The target is ribonuclease P protein component 2 from Candidatus Aenigmatarchaeota archaeon.

Target sequence: MRLKILLPSLRERKRYILFKIISEEPINYTSFKELVNSTILKFYGELTFGKFGFKFLDERWNEKEQIGVVKCNHKFVPNIILAFGLLQRIGDSRINVKILKVSGTIKSLLKNLRIKDKKLSDLR

Starting binder sequence: DEDEFYEFIIEMMMSLIEIHNEIEDGGDKEEAKKKVEKLKEKYEKKVKDVSDEIKERGNIVEELMEYVIEIIENQ

The two are predicted to dock like this:
Amino acid sequence: MRLKILLPSLRERKRYILFKIISEEPINYTSFKELVNSTILKFYGELTFGKFGFKFLDERWNEKEQIGVVKCNHKFVPNIILAFGLLQRIGDSRINVKILKVSGTIKSLLKNLRIKDKKLSDLR
Amino acid sequence: DEDEFYEFIIEMMMSLIEIHNEIEDGGDKEEAKKKVEKLKEKYEKKVKDVSDEIKERGNIVEELMEYVIEIIENQ
Repeated sequence: MRLKILLPSLRERKRYILFKIISEEPINYTSFKELVNSTILKFYGELTFGKFGFKFLDERWNEKEQIGVVKCNHKFVPNIILAFGLLQRIGDSRINVKILKVSGTIKSLLKNLRIKDKKLSDLR
Repeated sequence: DEDEFYEFIIEMMMSLIEIHNEIEDGGDKEEAKKKVEKLKEKYEKKVKDVSDEIKERGNIVEELMEYVIEIIENQ
């Protein structure tokens, strides 16, 4: 009876984390992703990292606003937040990652987000 | 001083992760609330002694505390 009582596996749910990179100059997305992945790997190791279900949603990256979305297993949201908090710079640029929202769906994650200067709410 | 605050941030974050894991594993909701309140008091005392610039690095701790509190309350 070694695996059938893993109730967390029956409750494995995905979470989406909306984040913003705060920096003086815009940060290259590919460089940021490499830094995040290496930071997680160095701090947690491959076995633990493999449990996160961590993925960047590249299609949601907003270069102008420096806002992105990542996905992970709900159990490991705090671990991802810590990894973002460990990031202090890329090259000579100081960065600070801000967590804007955590949600179980993309729709809810983006609901309160003002997309640029345009409001989808019919400009009410 | 900045290095000491950075290590404090990591310690706080690791403690919050532990609380989160306990509650996700079916741990006691009220015990988790007490642990978070103790961490909040510890954090508030520590940030009083740092400059506003250094304090900004601690915002991630506040964000994680809010998230963990939300998880506890929604159990």

All structures and binding changes described here are computational predictions, not experimental observations.

The first variant applies H20D/R57L to the starting binder, and predicted affinity decreases sharply. In binder helix 1, H20 rests against target K75 and P78, whereas the shorter D20 finds no lasting partner. In helix 3, R57 hydrogen-bonds to the backbone of target L87 and I95, which a leucine side chain cannot do. The binder adopts a different pose, with L57 against target K75. Either loss could be responsible.

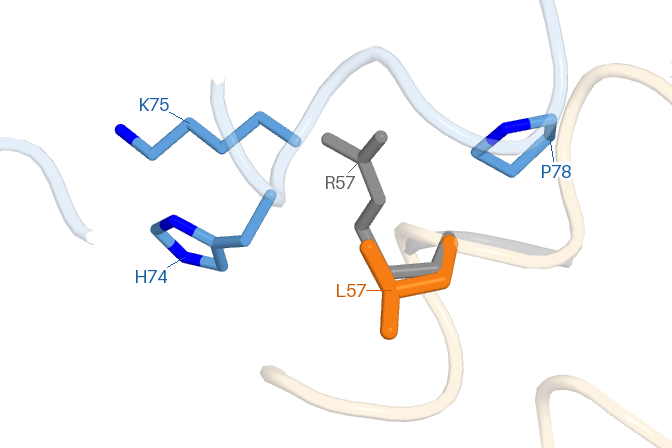
R57L near target H74, K75 and P78, with the old binder laid onto the new pose (old side chain gray, new one orange, target residues blue). In every panel, a dashed line is a polar contact in that particular model; the text follows the consensus of the predictions, so the two can differ.

Returning to the starting design, the single swap M13H is predicted to be strongly deleterious. M13, in binder helix 1, lies against I81 and L82 on a target helix. With histidine there, the binder cannot be placed reliably. A polar, rigid ring is probably a poor substitute for a flexible nonpolar chain beside these hydrophobic residues.

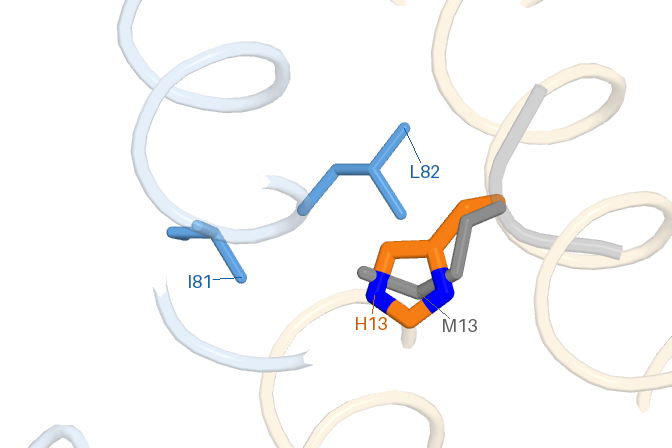
M13H beside target I81 and L82.

With M13Y/E63L, the design is expected to be a much weaker binder. Tyrosine puts a bulky ring where methionine meets target I81 and L82, while leucine removes the carboxylate of binder E63, a helix 3 residue that hydrogen-bonds to the backbone of target I99. No dependable pose emerges, and the effects of the two swaps cannot be separated.

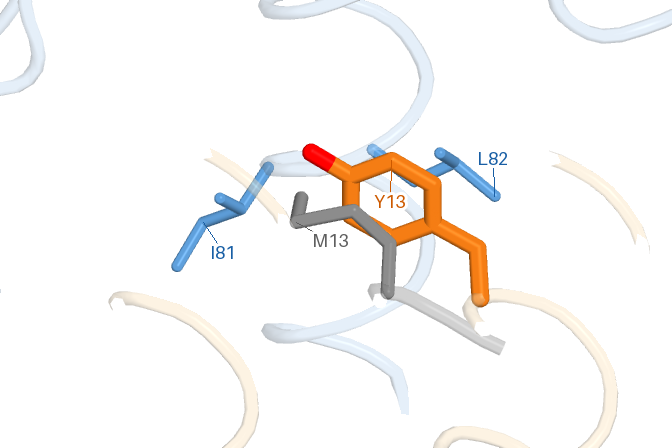
M13Y with target I81 and L82.

Next comes M14F, for which predicted binding is greatly reduced. Both methionine and phenylalanine at this helix 1 position touch target F43 and L82, so the contacts do not explain the result. Keeping the same hydrophobic neighbours is evidently no guarantee of an equally good fit.

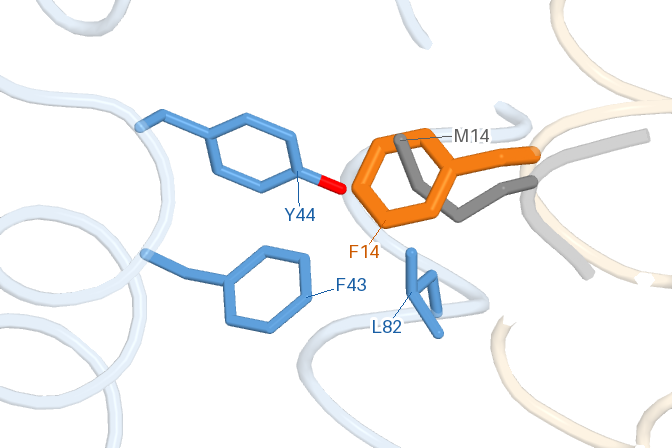
M14F near target F43, Y44 and L82.

The swap E63R reverses a charge on binder helix 3, and the modelled interface deteriorates. Arginine keeps the hydrogen bond to the backbone of target I99 and also packs against that residue. Elsewhere, however, binder M14 loses target F43 and L82, and binder I17 loses target N79. Accommodating arginine on one helix may loosen the seating of the other.

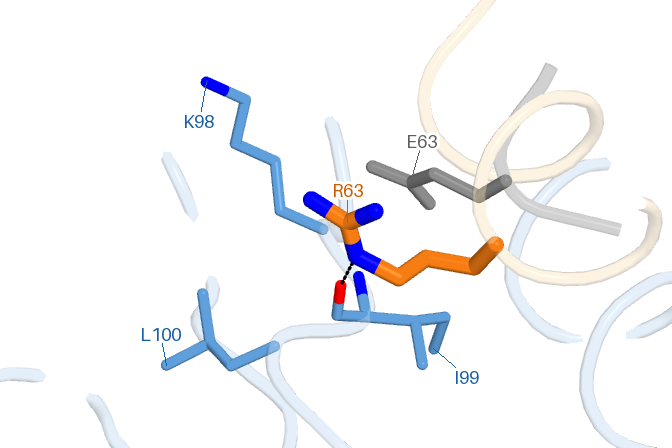
E63R alongside target K98, I99 and L100.

For R57Q, predicted affinity decreases steeply. Binder R57 reaches target loops, bonding to the backbone of L87 and I95 and lying against Q88. Glutamine is also polar, but it is shorter and uncharged, and the variant has no well-defined placement on the target. Arginine's reach and hydrogen-bond donors seem to outweigh any repulsion from nearby target R94.

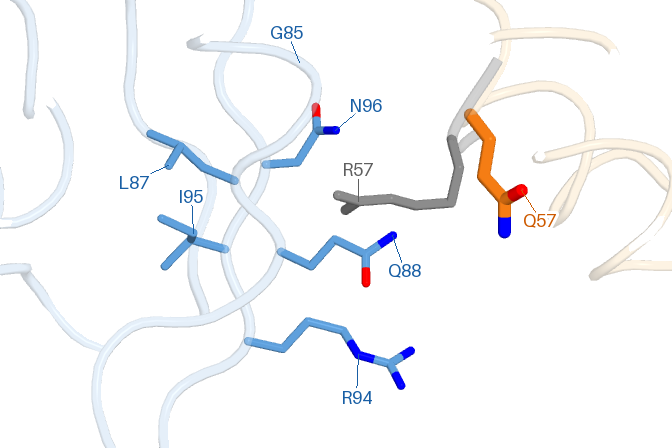
R57Q among target G85, L87, Q88, R94, I95 and N96.

The pair D52E/I60N, both in helix 3, is predicted to be roughly neutral. Binder position 52 has no persistent target contact in either form. At position 60, isoleucine packs against target I81 and G85; asparagine touches I81 and I99 and hydrogen-bonds to the backbone of V97 and I99. Binder I10 and Y67 gain contacts, while binder E24 and E63 lose hydrogen bonds. Gains and losses may cancel, and the starting design remains the running best.

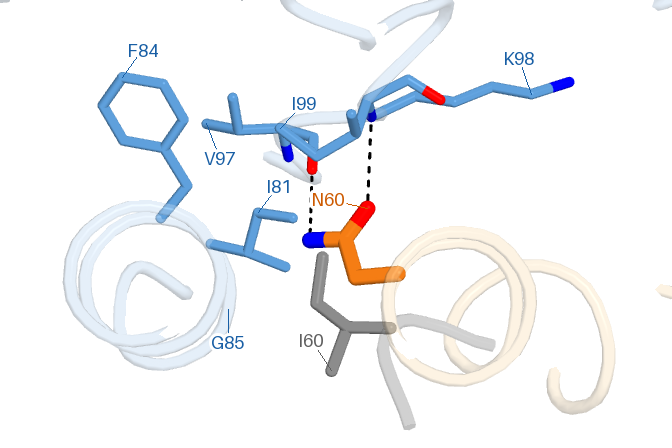
I60N with target I81, F84, G85, V97, K98 and I99.

I10L exchanges one isomer for another in helix 1, and predicted binding is severely reduced. Either side chain touches target L86, but binder M14 loses its contact with target L82. Moving the branch point may disturb neighbouring packing, although this small contact change hardly accounts for so large an effect.

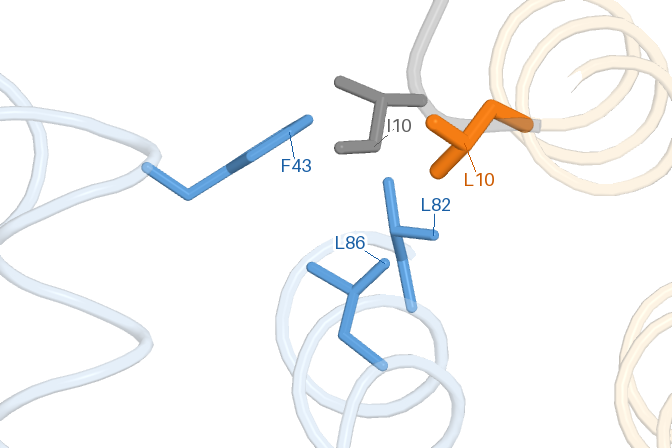
I10L near target F43, L82 and L86.

The variant M14E/R57Q is expected to be a far weaker binder. It places a carboxylate where binder M14 meets target F43 and L82, and again removes the arginine that bonds to the target's loop backbone. The pose becomes uncertain. Since R57Q alone is already very damaging in the predictions, little can be concluded about glutamate at position 14.

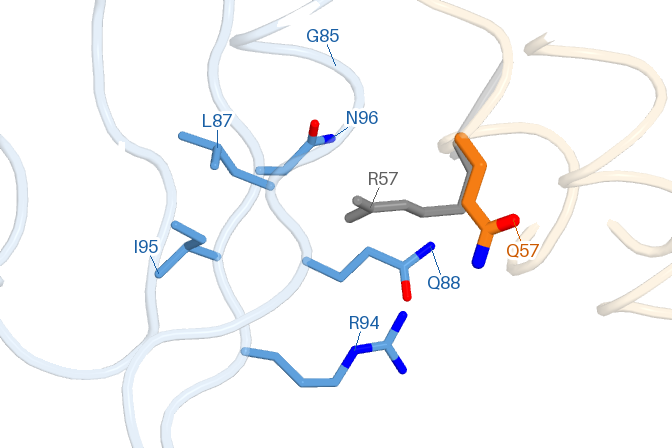
R57Q with target G85, L87, Q88, R94, I95 and N96, the variant laid onto the earlier design's pose.

With M13W/E63V, predicted affinity decreases. Tryptophan keeps target L82, exchanges I81 for P78 and hydrogen-bonds to the P78 backbone. Valine touches target I99 without glutamate's hydrogen bond. Binder H20, N59 and Y67 form new hydrogen bonds, but binder I10 loses target L86, and binder M14 loses target F43 and L82. The added polar contacts apparently do not repay the lost packing along helix 1.

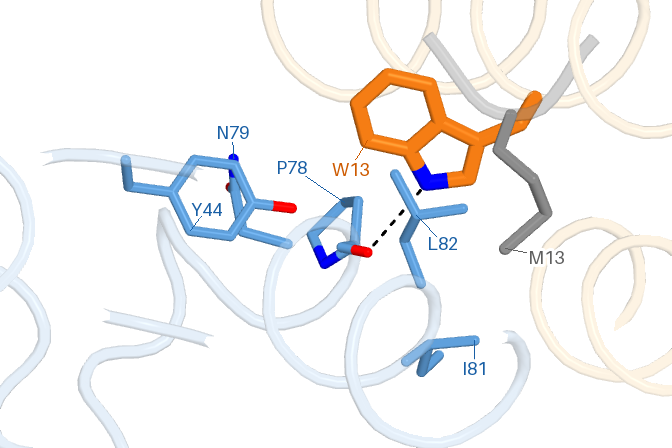
M13W among target Y44, P78, N79, I81 and L82.

Predicted binding is essentially unchanged by E24Q/Q75D. Binder E24 hydrogen-bonds to target H74, whereas Q24 only grazes target H74 and K75. The binder's own residue 75, at its C-terminus, makes no sustained contact before or after. Binder M14 also loses target L82, suggesting that neither this contact nor the E24 hydrogen bond is essential. The swaps are not kept.

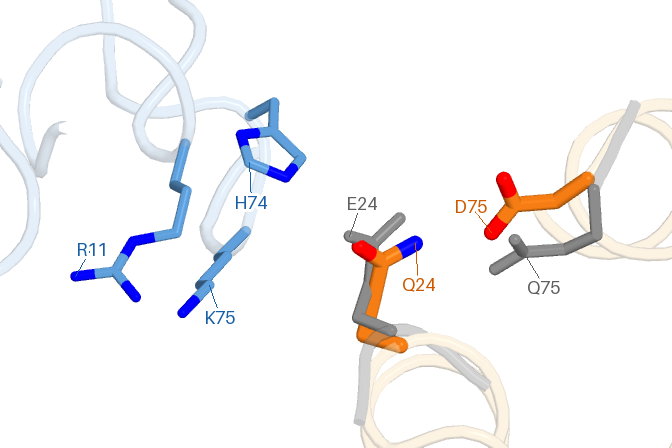
E24Q/Q75D, with target R11, H74 and K75.

The swap N59H, in helix 3, is predicted to be beneficial. Asparagine has no stable partner on the target, but histidine lies against K98 on a target strand. Its ring plausibly offers a broader surface for the long lysine side chain, extending the interface from a previously unused position. N59H is carried forward as the running best.

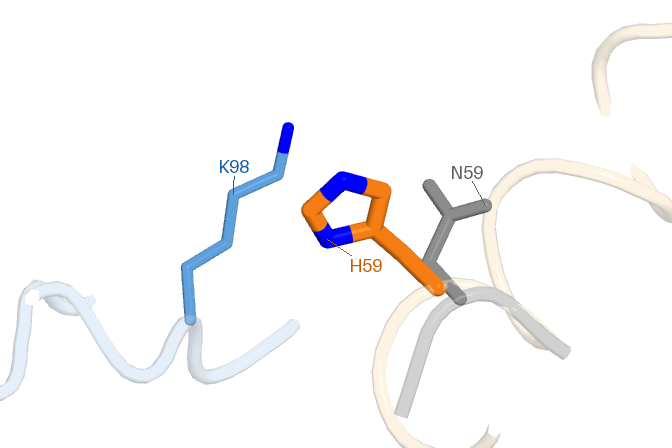
N59H beside target K98.

On this new background, Y6F leaves predicted affinity about the same. Y6, in binder helix 1, packs against target L86 and Q88 and hydrogen-bonds to the L86 backbone. Phenylalanine lacks the hydroxyl and loses that bond but preserves the packing, so the ring appears to be the useful part. The running best retains tyrosine.

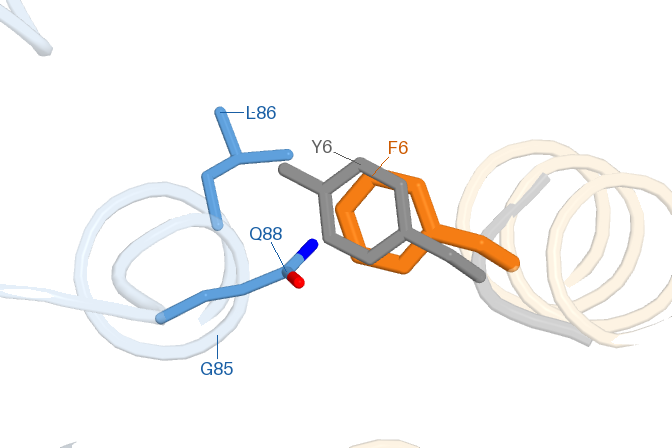
Y6F near target G85, L86 and Q88.

I60V shortens a helix 3 side chain by one carbon, and predicted binding is reduced. In the running best, binder I60 spans I81 and G85 on the target helix and I99 on the target strand. Valine keeps the helix contacts but no longer reaches I99. Bridging helix and strand may be what matters, which would also fit the earlier tolerance of asparagine.

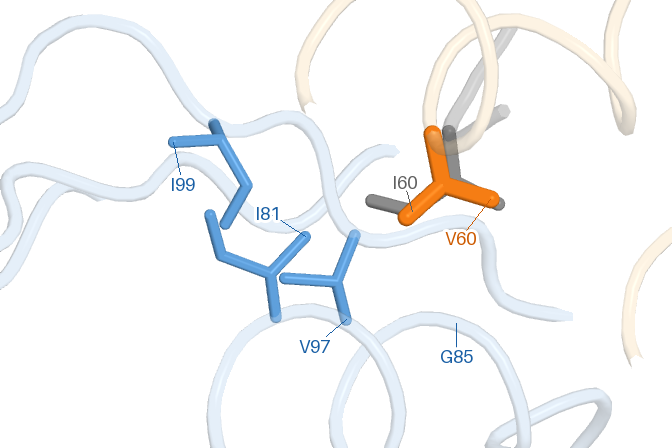
I60V with target I81, G85, V97 and I99.

E63R is now tried in the presence of H59, and the modelled interface deteriorates markedly. Glutamate both touches target I99 and hydrogen-bonds to its backbone; this time arginine keeps only the packing. Binder L64 also loses target I81. The details differ between backgrounds, but in both, arginine comes with lost hydrophobic contact elsewhere, hinting that it unsettles the fit.

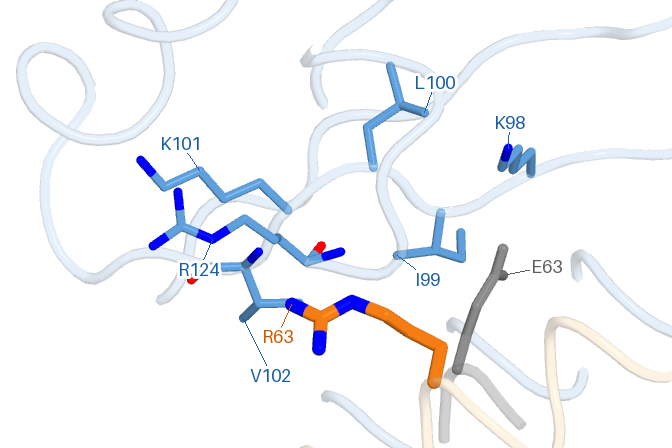
E63R near target K98, I99, L100, K101, V102 and R124.

The double swap I60L/L64I is predicted to be highly deleterious. In the running best, binder I60 contacts target I81, G85 and I99, and binder L64, a helical turn away, contacts target P78 and I81. After the exchange, no reliable binding geometry is found. The composition is identical, so side-chain shape at one or both positions is the likely cause.

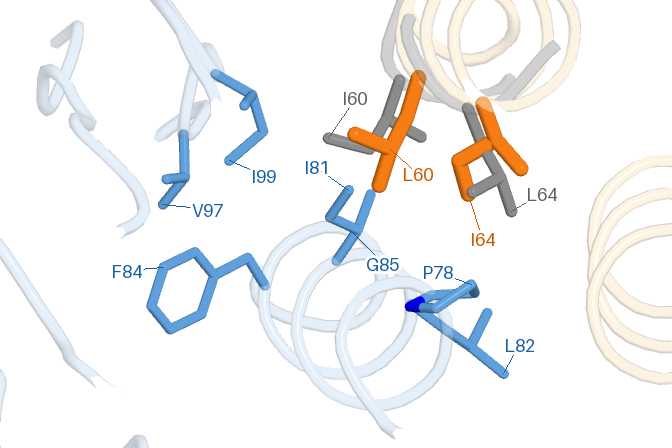
I60L/L64I among target P78, I81, L82, F84, G85, V97 and I99.

I17P gives what is expected to be a much weaker binder. Proline touches the same target residues as isoleucine: P78, N79 and L82. However, it lacks a backbone amide hydrogen and may distort helix 1. Consistent with that, binder Y6 and I10 both lose their hold on target L86. New contacts from binder M13 to target F43 and L86, and a salt bridge from binder E24 to target R13, do not appear to compensate.

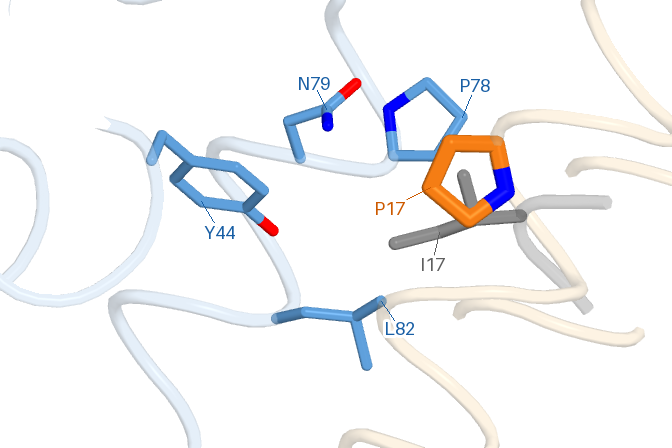
I17P near target Y44, P78, N79 and L82.

With M13L/M14K in helix 1, predicted affinity increases. Leucine keeps target L82 but gives up I81; lysine keeps target F43, presumably through its hydrocarbon stem, but gives up L82. Elsewhere, binder I10, R57 and I60 gain target L82, N96 and F84, respectively, while binder I17 loses target N79 and binder I60 loses target G85. The benefit may come from this resettling of both helices, and neither swap can be credited alone. Both join N59H in the running best.

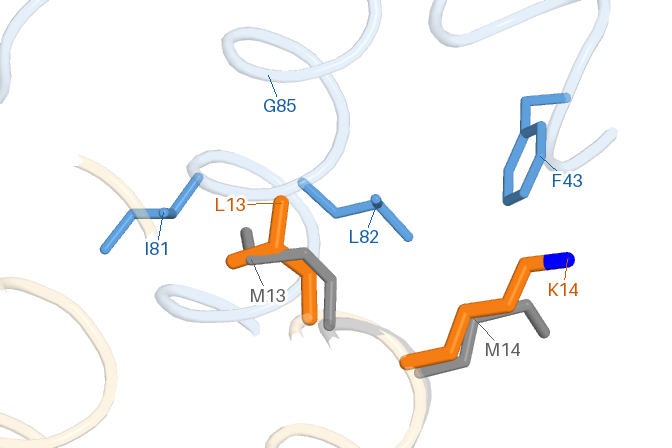
M13L/M14K with target F43, I81, L82 and G85.

E63F is then added, and the modelled interface improves. In the running best, binder E63 merely touches target I99. Phenylalanine reaches target I81, I99, K101 and V102, so a broad nonpolar ring seems well suited to this largely hydrophobic patch between helix and strand. Binder I17 regains target N79, although binder I10 loses target L82 and binder E56 loses a salt bridge to target K98. The swap is kept.

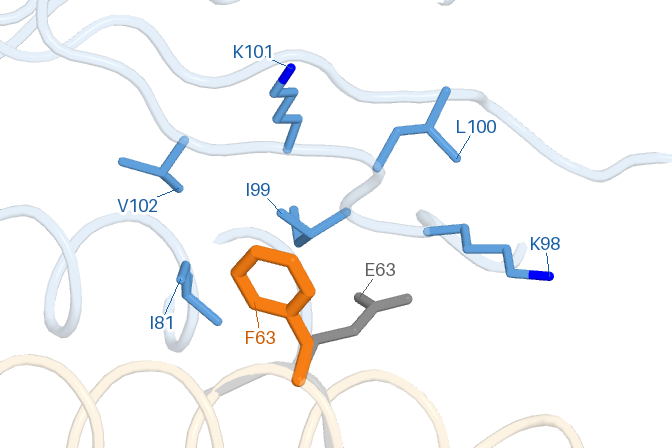
E63F among target I81, K98, I99, L100, K101 and V102.

The best design overall carries M13L/M14K/N59H/E63F. It is expected to be a much stronger binder than the starting design, and its interface is modelled with confidence.

Final binder sequence: DEDEFYEFIIEMLKSLIEIHNEIEDGGDKEEAKKKVEKLKEKYEKKVKDVSDEIKERGHIVEFLMEYVIEIIENQ

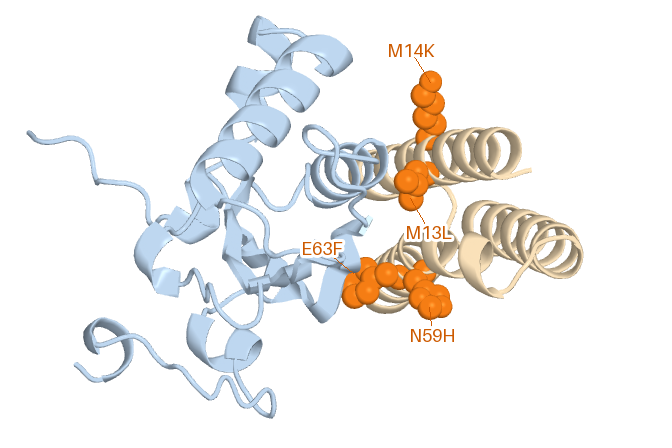
The final complex, with the target pale blue, the binder pale orange and the side chains that differ from the start as orange spheres.

For this target, the predictions favor two binder helices covering the hydrophobic face from target V77 to L86 and the adjacent strand. On binder helix 1, they favor an aromatic ring at position 6, isoleucine at 10 against target L86, and aliphatic side chains at 13 and 17 against target L82. Lysine at 14 suits target F43, at least together with binder L13, and binder H20 is retained against target K75 and P78.

On binder helix 3, they favor arginine at 57 to hydrogen-bond with the target's loop backbone, a side chain at 60 that reaches both target I81 and I99, and phenylalanine at 63. Histidine at 59 helps when introduced, although its contact with target K98 does not persist in the final model. Binder L64 and Y67 complete the packing around target P78.

The predictions argue against proline at binder position 17, rings at 13 or 14, arginine at 63, valine at 60 and replacing R57, though tyrosine and tryptophan at 13 appear only alongside other swaps. Even exchanges between isoleucine and leucine can be costly, whereas the hydrogen bonds from binder Y6 and E24 appear dispensable.